# Fitting a nanobody to UPF0127 protein PYRAB11210

The surface covered by this nanobody was largely hydrophobic, with aromatic and aliphatic side chains spread over loops and helices and a few polar groups among them. It belongs to the target, UPF0127 protein PYRAB11210 from Pyrococcus abyssi. All structures and binding outcomes described here were computed, and none came from an assay.

Target sequence: MGVIINESKSVKWEGKVEIADNFIKRAFGFMLRNPGHALIFILPFETRFNATIHGFFMLKSIDVIFLDSEKTVVDVTTLRPWRIYVPKKAAKYVIEGPVGLRKVLKVEVGDKVEWIT

Starting nanobody: QVQLVESGGGLVQPGGSLRLSCAASGFTGFFRTALVVGWFRQAPGQGLEAVAAILVTLDLIYYADSVKGRFTISRDNSKNTLYLQMNSLRAEDTAVYYCAALAPNSKDPFGGRIYWGQGTLVTVSS

Co-folded model of the target and the binder:
Amino acid sequence: MGVIINESKSVKWEGKVEIADNFIKRAFGFMLRNPGHALIFILPFETRFNATIHGFFMLKSIDVIFLDSEKTVVDVTTLRPWRIYVPKKAAKYVIEGPVGLRKVLKVEVGDKVEWIT
Amino acid sequence: QVQLVESGGGLVQPGGSLRLSCAASGFTGFFRTALVVGWFRQAPGQGLEAVAAILVTLDLIYYADSVKGRFTISRDNSKNTLYLQMNSLRAEDTAVYYCAALAPNSKDPFGGRIYWGQGTLVTVSS
Repeated sequence: MGVIINESKSVKWEGKVEIADNFIKRAFGFMLRNPGHALIFILPFETRFNATIHGFFMLKSIDVIFLDSEKTVVDVTTLRPWRIYVPKKAAKYVIEGPVGLRKVLKVEVGDKVEWIT
Repeated sequence: QVQLVESGGGLVQPGGSLRLSCAASGFTGFFRTALVVGWFRQAPGQGLEAVAAILVTLDLIYYADSVKGRFTISRDNSKNTLYLQMNSLRAEDTAVYYCAALAPNSKDPFGGRIYWGQGTLVTVSS
């Protein structure tokens, strides 16, 4: 169990928080899974086009929050199945989760976000 | 370096058939080791649309609702080639068709990279 915290707005989301810490987890993401928890990708470097996300074989839409290396929100979107999305700015961290995550966290570009697994 | 090259596009009448091919070069067995392989299309003035895809390890196949029963995706791993058989073609199938694959790449931030072909034009017109 874990928590995601929007420090800028003093709100949190509680639930399972998974780090995509191996190759398979990062490649599959939420493919063929119901997005009932948060999945966090830590990219090796801040990047824009290589932070492109895809909805291949996704069962449901997901909320996606893109963070720079300072954990400041740079983009927020909802990705539908079979869609591809390029973030508006370079990201170092990507948080994927159930639709509603962005509303609970009240995330906006410029907010600071942290998490505890 | 892996390259995907599409072929088989062209002009066809409504109700006709075409078979698209996508040959992978630069890595023998590419379509056997990929995670997802598939076909996407972009009609004039439209966004990119997934047409058909295979989740390789499970041999699970996806078709867009607009093409179910008319299109068949397949691959021949011995020829390192992905196919799209398109039957009962309609005017709304007119698009540039792209071969695409999600394959492991250790230098990619997500652990996999999407490879794209240059596209092949399919025109369905009477």

Numbering runs sequentially along each chain and follows no antibody scheme. At the start, the binder's CDR1 and CDR2 loops and nearby framework covered target F56, F57 and W82, while CDR3 reached toward target F23, P44 and N50. In each round, a script made substitutions in the reference, meaning the best binder design up to that point.

## Round 1: L55W, L60F and F110W

Three hydrophobic side chains were enlarged. Binder L55 and L60 had rested against target L32 and F57, with L55 also reaching M31. Binder F110 had touched target F41, L43, A51 and V94, and its backbone had hydrogen-bonded to that of target A27.

The variant was predicted to be a far poorer binder than the reference and was dropped. It could not be placed reliably on the target. Crowding was a plausible cause, though no single substitution could be blamed.

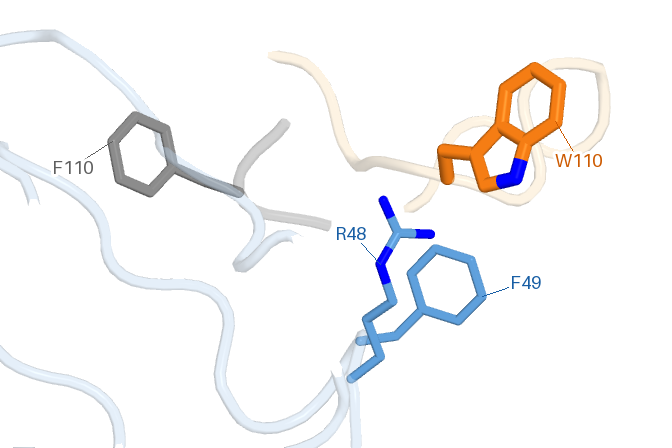
F110W near target R48 and F49, with the old binder laid onto the new pose, the old side chain in gray, the new one in orange and target residues in blue. In every panel, a dashed line is a polar contact in that particular model; the discussion ignores those that don't recur across predictions.

## Round 2: V36W, L60M and P109L

Each CDR received a substitution. Binder V36 had contacted target F56 and F57, binder L60 had met target L32 and F57, and binder P109 had lain against target L43, P44 and N50.

The variant's computed affinity was lower than that of the reference, which stayed in place. Its binding position was uncertain. Tryptophan may have been too large, or losing proline may have loosened CDR3.

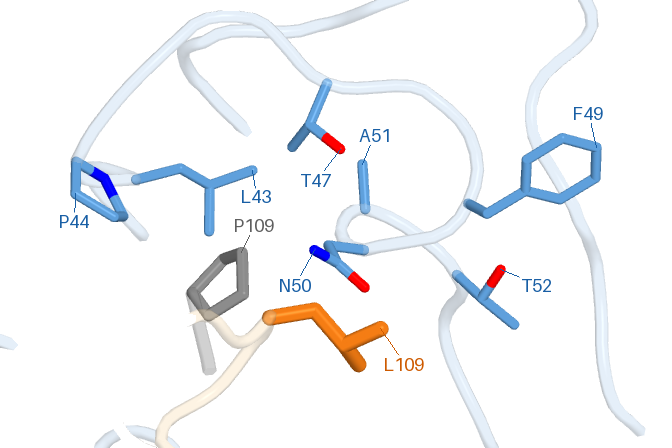
P109L with nearby target residues, including L43, P44 and N50.

## Round 3: T57Y, G112I and I114H

These substitutions lay at the margins. Binder T57 in CDR2 had no consistent partner, while in CDR3, G112 had only grazed target F23 and I114 target H54.

Per the model, the set lowered affinity, and it was discarded. No dependable complex emerged, and the sparse original contacts did not explain the loss.

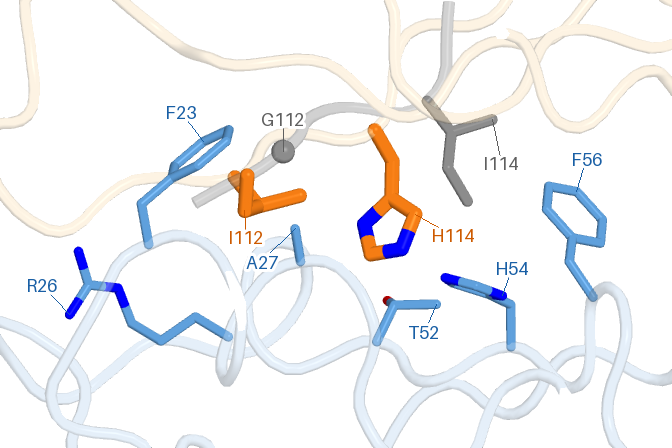
I114H and G112I with target residues including F23 and H54.

## Round 4: N105D, F110G and G112S

All three substitutions fell in CDR3. Binder N105 had lacked a steady contact, and G112 had brushed target F23. Binder F110 had sat among target F41, L43, A51 and V94, with a backbone hydrogen bond to target A27.

The takeaway was that predicted binding improved, and this variant became the reference. Binder D105 hydrogen-bonded to target N50, S112 rested on target A27, and G110 only skimmed target F23 and R26. Elsewhere, binder L35 gained target F23 and binder D108 gained target P44. A carboxylate is a good acceptor for an asparagine amide, and glycine may have let the loop resettle, but their contributions could not be separated.

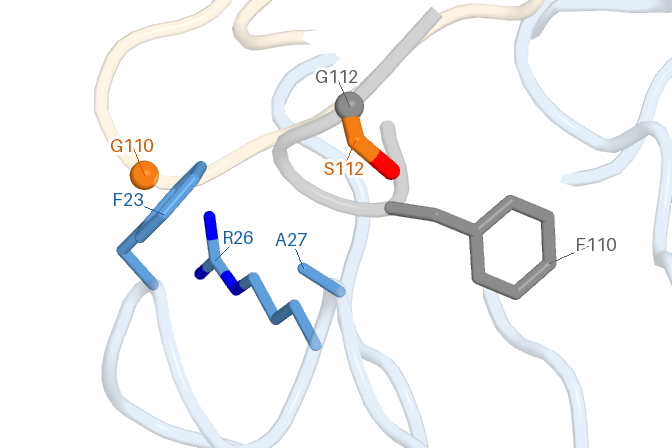
F110G and G112S near target F23, R26 and A27, with the old binder laid onto the new pose.

## Round 5: L102I

Binder L102 in CDR3, which had leaned on target H54 and F56, was replaced by its isomer.

Grafting L102I onto the reference loosened its modelled grip, so leucine was retained. Isoleucine kept the same partners, and other CDR3 residues gained contacts with target F23, N50 and T52. However, binder L35, A53 and L55 lost target F23, W82 and M31, respectively. Branching closer to the backbone may have shifted how the whole binder sat.

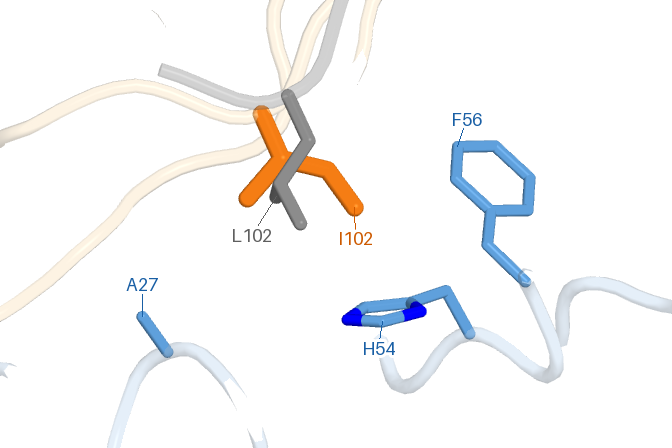
L102I beside target A27, H54 and F56.

## Round 6: D108Y

Binder D108 in CDR3, which had lain against target P44, became tyrosine.

With D108Y installed, the design was predicted to be a superior binder and took over as the reference. Tyrosine kept target P44 and added F45. An aromatic ring probably suited these nonpolar neighbours better than a short, charged side chain did.

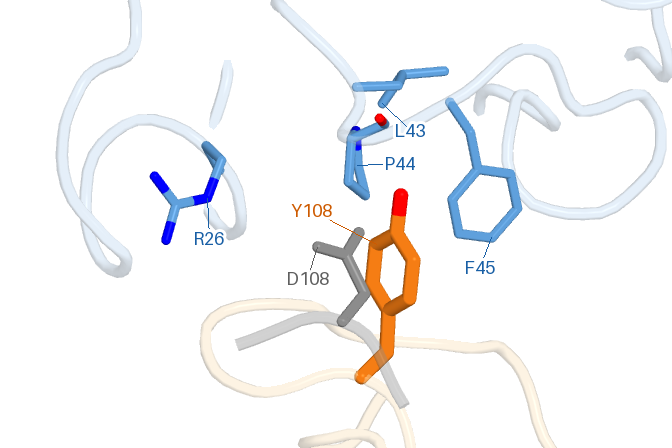
D108Y beside target R26, L43, P44 and F45.

## Round 7: V36M

Binder V36 in CDR1, seated against target F56 and F57, was exchanged for the longer, more flexible methionine.

V36M gave what was expected to be a much poorer binder, and valine stayed. The variant had no well-defined position on the target. The result suggested limited room beside these rings, consistent with the earlier set containing V36W.

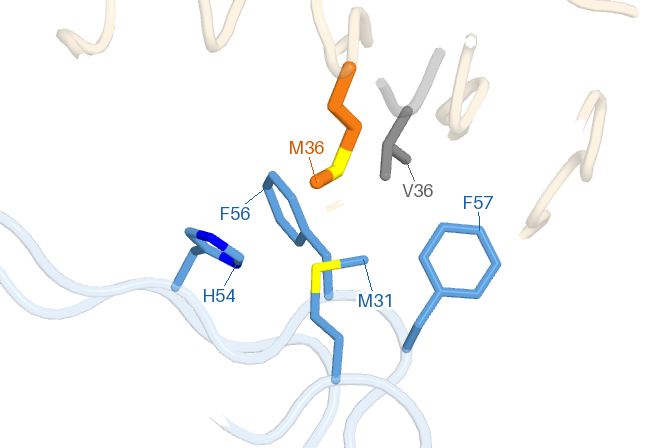
V36M beside target M31, H54, F56 and F57.

## Round 8: Y108I

Binder Y108, in contact with target P44 and F45, traded its ring for a branched aliphatic side chain.

The variant's predicted affinity seemed about the same as that of the reference, which kept its tyrosine. Isoleucine touched target F45 and N50. Hydrophobic contact with F45, shared by tyrosine and isoleucine but absent with aspartate, apparently mattered more than aromaticity.

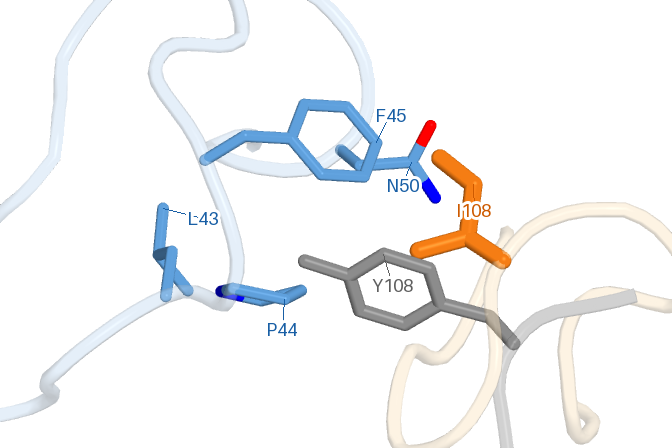
Y108I beside target L43, P44, F45 and N50.

## Round 9: A53F

Binder A53 in CDR2, which had touched target F57 and W82, was enlarged to phenylalanine.

According to the model, A53F boosted affinity, and it was carried forward. The ring retained both partners and reached target F56 as well. In the binder's framework, F40 gained contact with target I84 while W116 lost it. Phenylalanine probably filled space that alanine had left open in the aromatic cluster.

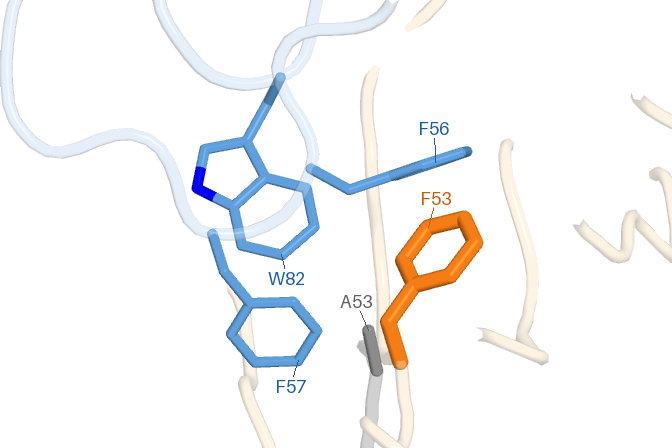
A53F beside target F56, F57 and W82.

## Round 10: S112N

Binder S112, which by now rested on target F23, was changed to the larger polar residue asparagine.

Predicted binding probably deteriorated, so serine remained. N112 touched target A27 and formed a backbone hydrogen bond with target N50. Binder L35 moved from target F28 to A27, and binder I114 lost target F56, while binder L55 and R113 gained target F28 and F49, respectively. This mixed exchange offered no clear explanation.

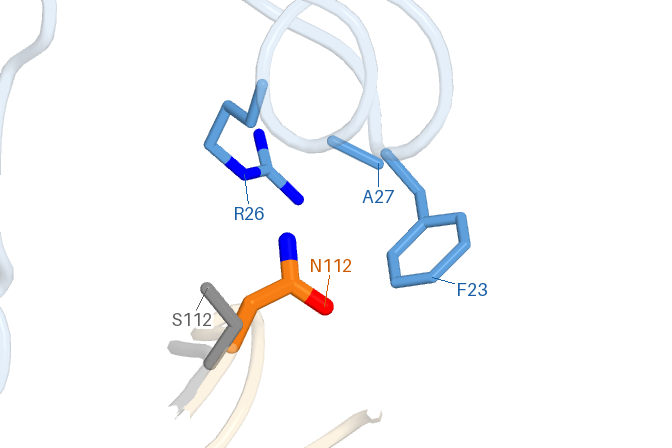
S112N beside target F23, R26 and A27.

## Round 11: L102Q, P109Q and G110M

Two glutamines and a methionine entered CDR3. Binder L102 had contacted target H54 and F56, P109 had lightly touched target P44, and G110 had made a backbone hydrogen bond to target R26.

Adding this set greatly loosened the predicted grip, and the reference stood. No trustworthy arrangement of the complex was found. Placing a polar amide against target F56 may have been costly, although either of the other substitutions could have distorted the loop.

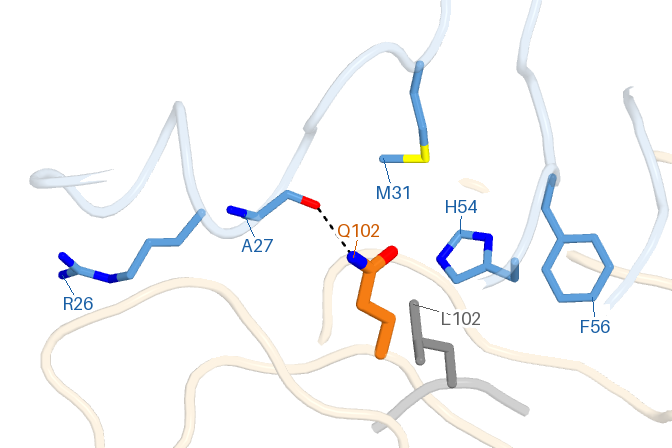
L102Q with target residues including H54 and F56.

## Round 12: Y62F, Y108I and G110S

Two tyrosines and a glycine were replaced. Binder Y62 in CDR2 had lain against target F57 and W82. In this reference, binder Y108 had reached target P44, F45, T47 and N50, and G110 had its backbone hydrogen bond to target R26.

With these installed, the design was computed to be a far inferior binder and was set aside. Its placement was unresolved. Because Y108I alone had been about neutral in an earlier reference, suspicion fell on the lost hydroxyl at 62, the serine at 110, or the combination.

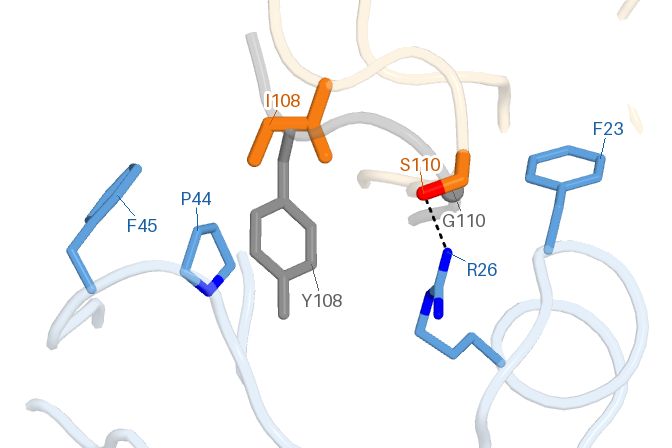
Y108I and G110S near target F23, R26, P44 and F45, with the old binder laid onto the new pose.

## Round 13: R113Q

Binder R113 in CDR3, which had only glanced off target N50, became neutral glutamine.

The prediction leaned toward a poorer binder, with some doubt, and arginine was kept. Glutamine touched target N50 just as lightly. Binder Y108 gained a hydrogen bond to target T47, and binder L35 and W116 gained target A27 and I84, respectively. Binder L35 and S112 both lost target F23, however, and uncovering that ring may have outweighed the gains.

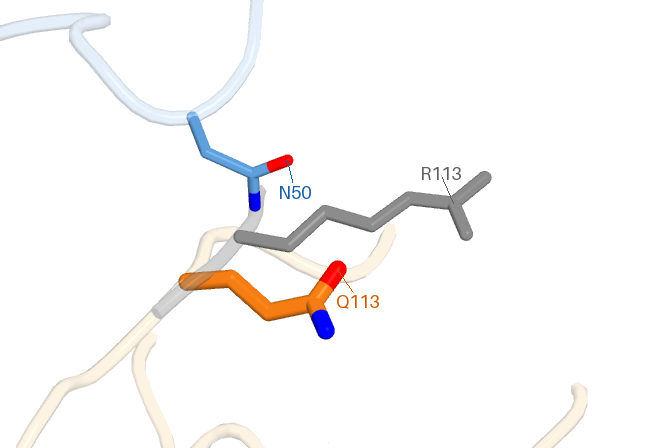
R113Q beside target N50.

## Round 14: F53W, L55R and P109L

This set altered CDR2 and CDR3. Binder F53 had nestled against target F56, F57 and W82, L55 had met target M31 and F57, and P109 had grazed target P44.

The variant's modelled affinity was far lower, leaving the reference unchanged. Its contacts could not be assigned reliably. Tryptophan may have overfilled the space that suited phenylalanine, and arginine may have put charge on a nonpolar patch, but neither was tested alone.

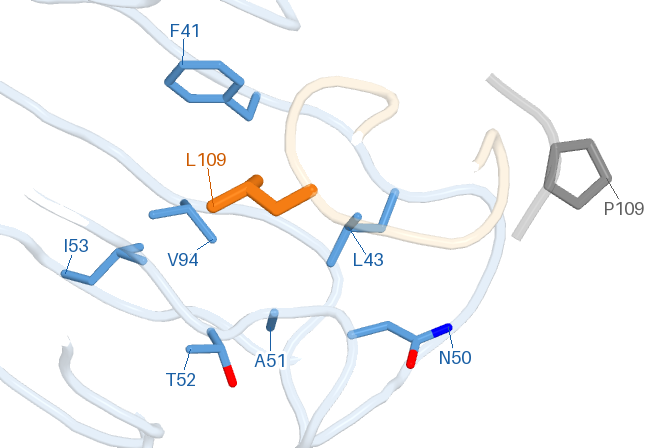
P109L with target residues including L43, N50 and A51, with the old binder laid onto the new pose.

## Round 15: L58I, G110F and G111L

A conservative CDR2 substitution accompanied two bulky additions to CDR3. Binder L58 had brushed target L32, G110 had made a backbone hydrogen bond to target R26, and G111 had scarcely reached target F23.

Per the model, the set raised affinity, and it became the reference. Binder F110 kept the hydrogen bond and added target P44, L111 covered target P44, F45 and N50, and I58 remained peripheral. Binder W116 regained target I84, while Y108 lost target N50 and I114 lost target F56. Fuller hydrophobic cover around target P44 and F45 was a likely reason, though no substitution was isolated. Phenylalanine had returned to position 110 with different partners, suggesting that its role depended on the surrounding loop.

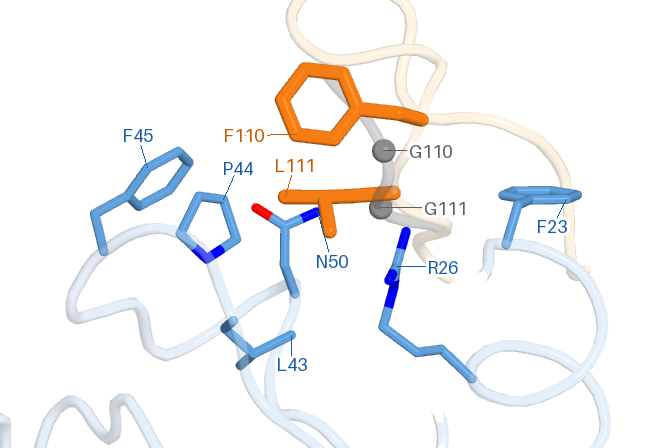
G111L and G110F with target residues including R26, P44, F45 and N50.

## What the predictions favored

The design from round 15 was the best overall, with a confidently modelled interface and far better predicted binding than the start. It carried A53F, L58I, N105D, D108Y, G111L and G112S.

Final nanobody: QVQLVESGGGLVQPGGSLRLSCAASGFTGFFRTALVVGWFRQAPGQGLEAVAFILVTIDLIYYADSVKGRFTISRDNSKNTLYLQMNSLRAEDTAVYYCAALAPDSKYPFLSRIYWGQGTLVTVSS

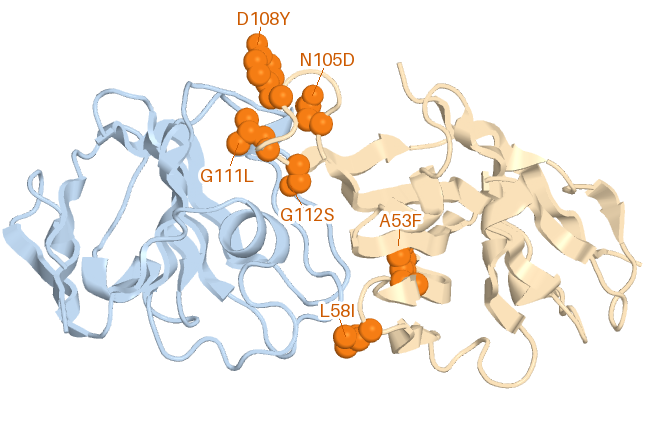
The whole final complex, with the target in pale blue, the binder in pale orange and side chains that differ from the start as orange spheres.

Over target F56, F57 and W82, the predictions favored closely fitted hydrophobic side chains on the binder: a compact valine at 36, phenylalanine at 53 and leucine at 102. Binder L55, L60 and Y62 completed this patch, with framework F40 and W116 against target I84, although their individual importance was not tested.

Around target P44 and F45, they favored hydrophobic bulk at binder position 108, where tyrosine and isoleucine fared alike, joined by F110 and L111. The hydrogen bond from binder D105 to target N50 arrived within a favorable set. Binder L35, P104 and S112 covered target F23, and serine at 112 and arginine at 113 were tentatively preferred to asparagine and glutamine, respectively.

The predictions argued against lengthening binder residue 36 or moving the branch point at 102. Every set that replaced binder L55, L60, Y62 or P109 also lowered predicted binding, so those positions called for caution, even though none was changed alone.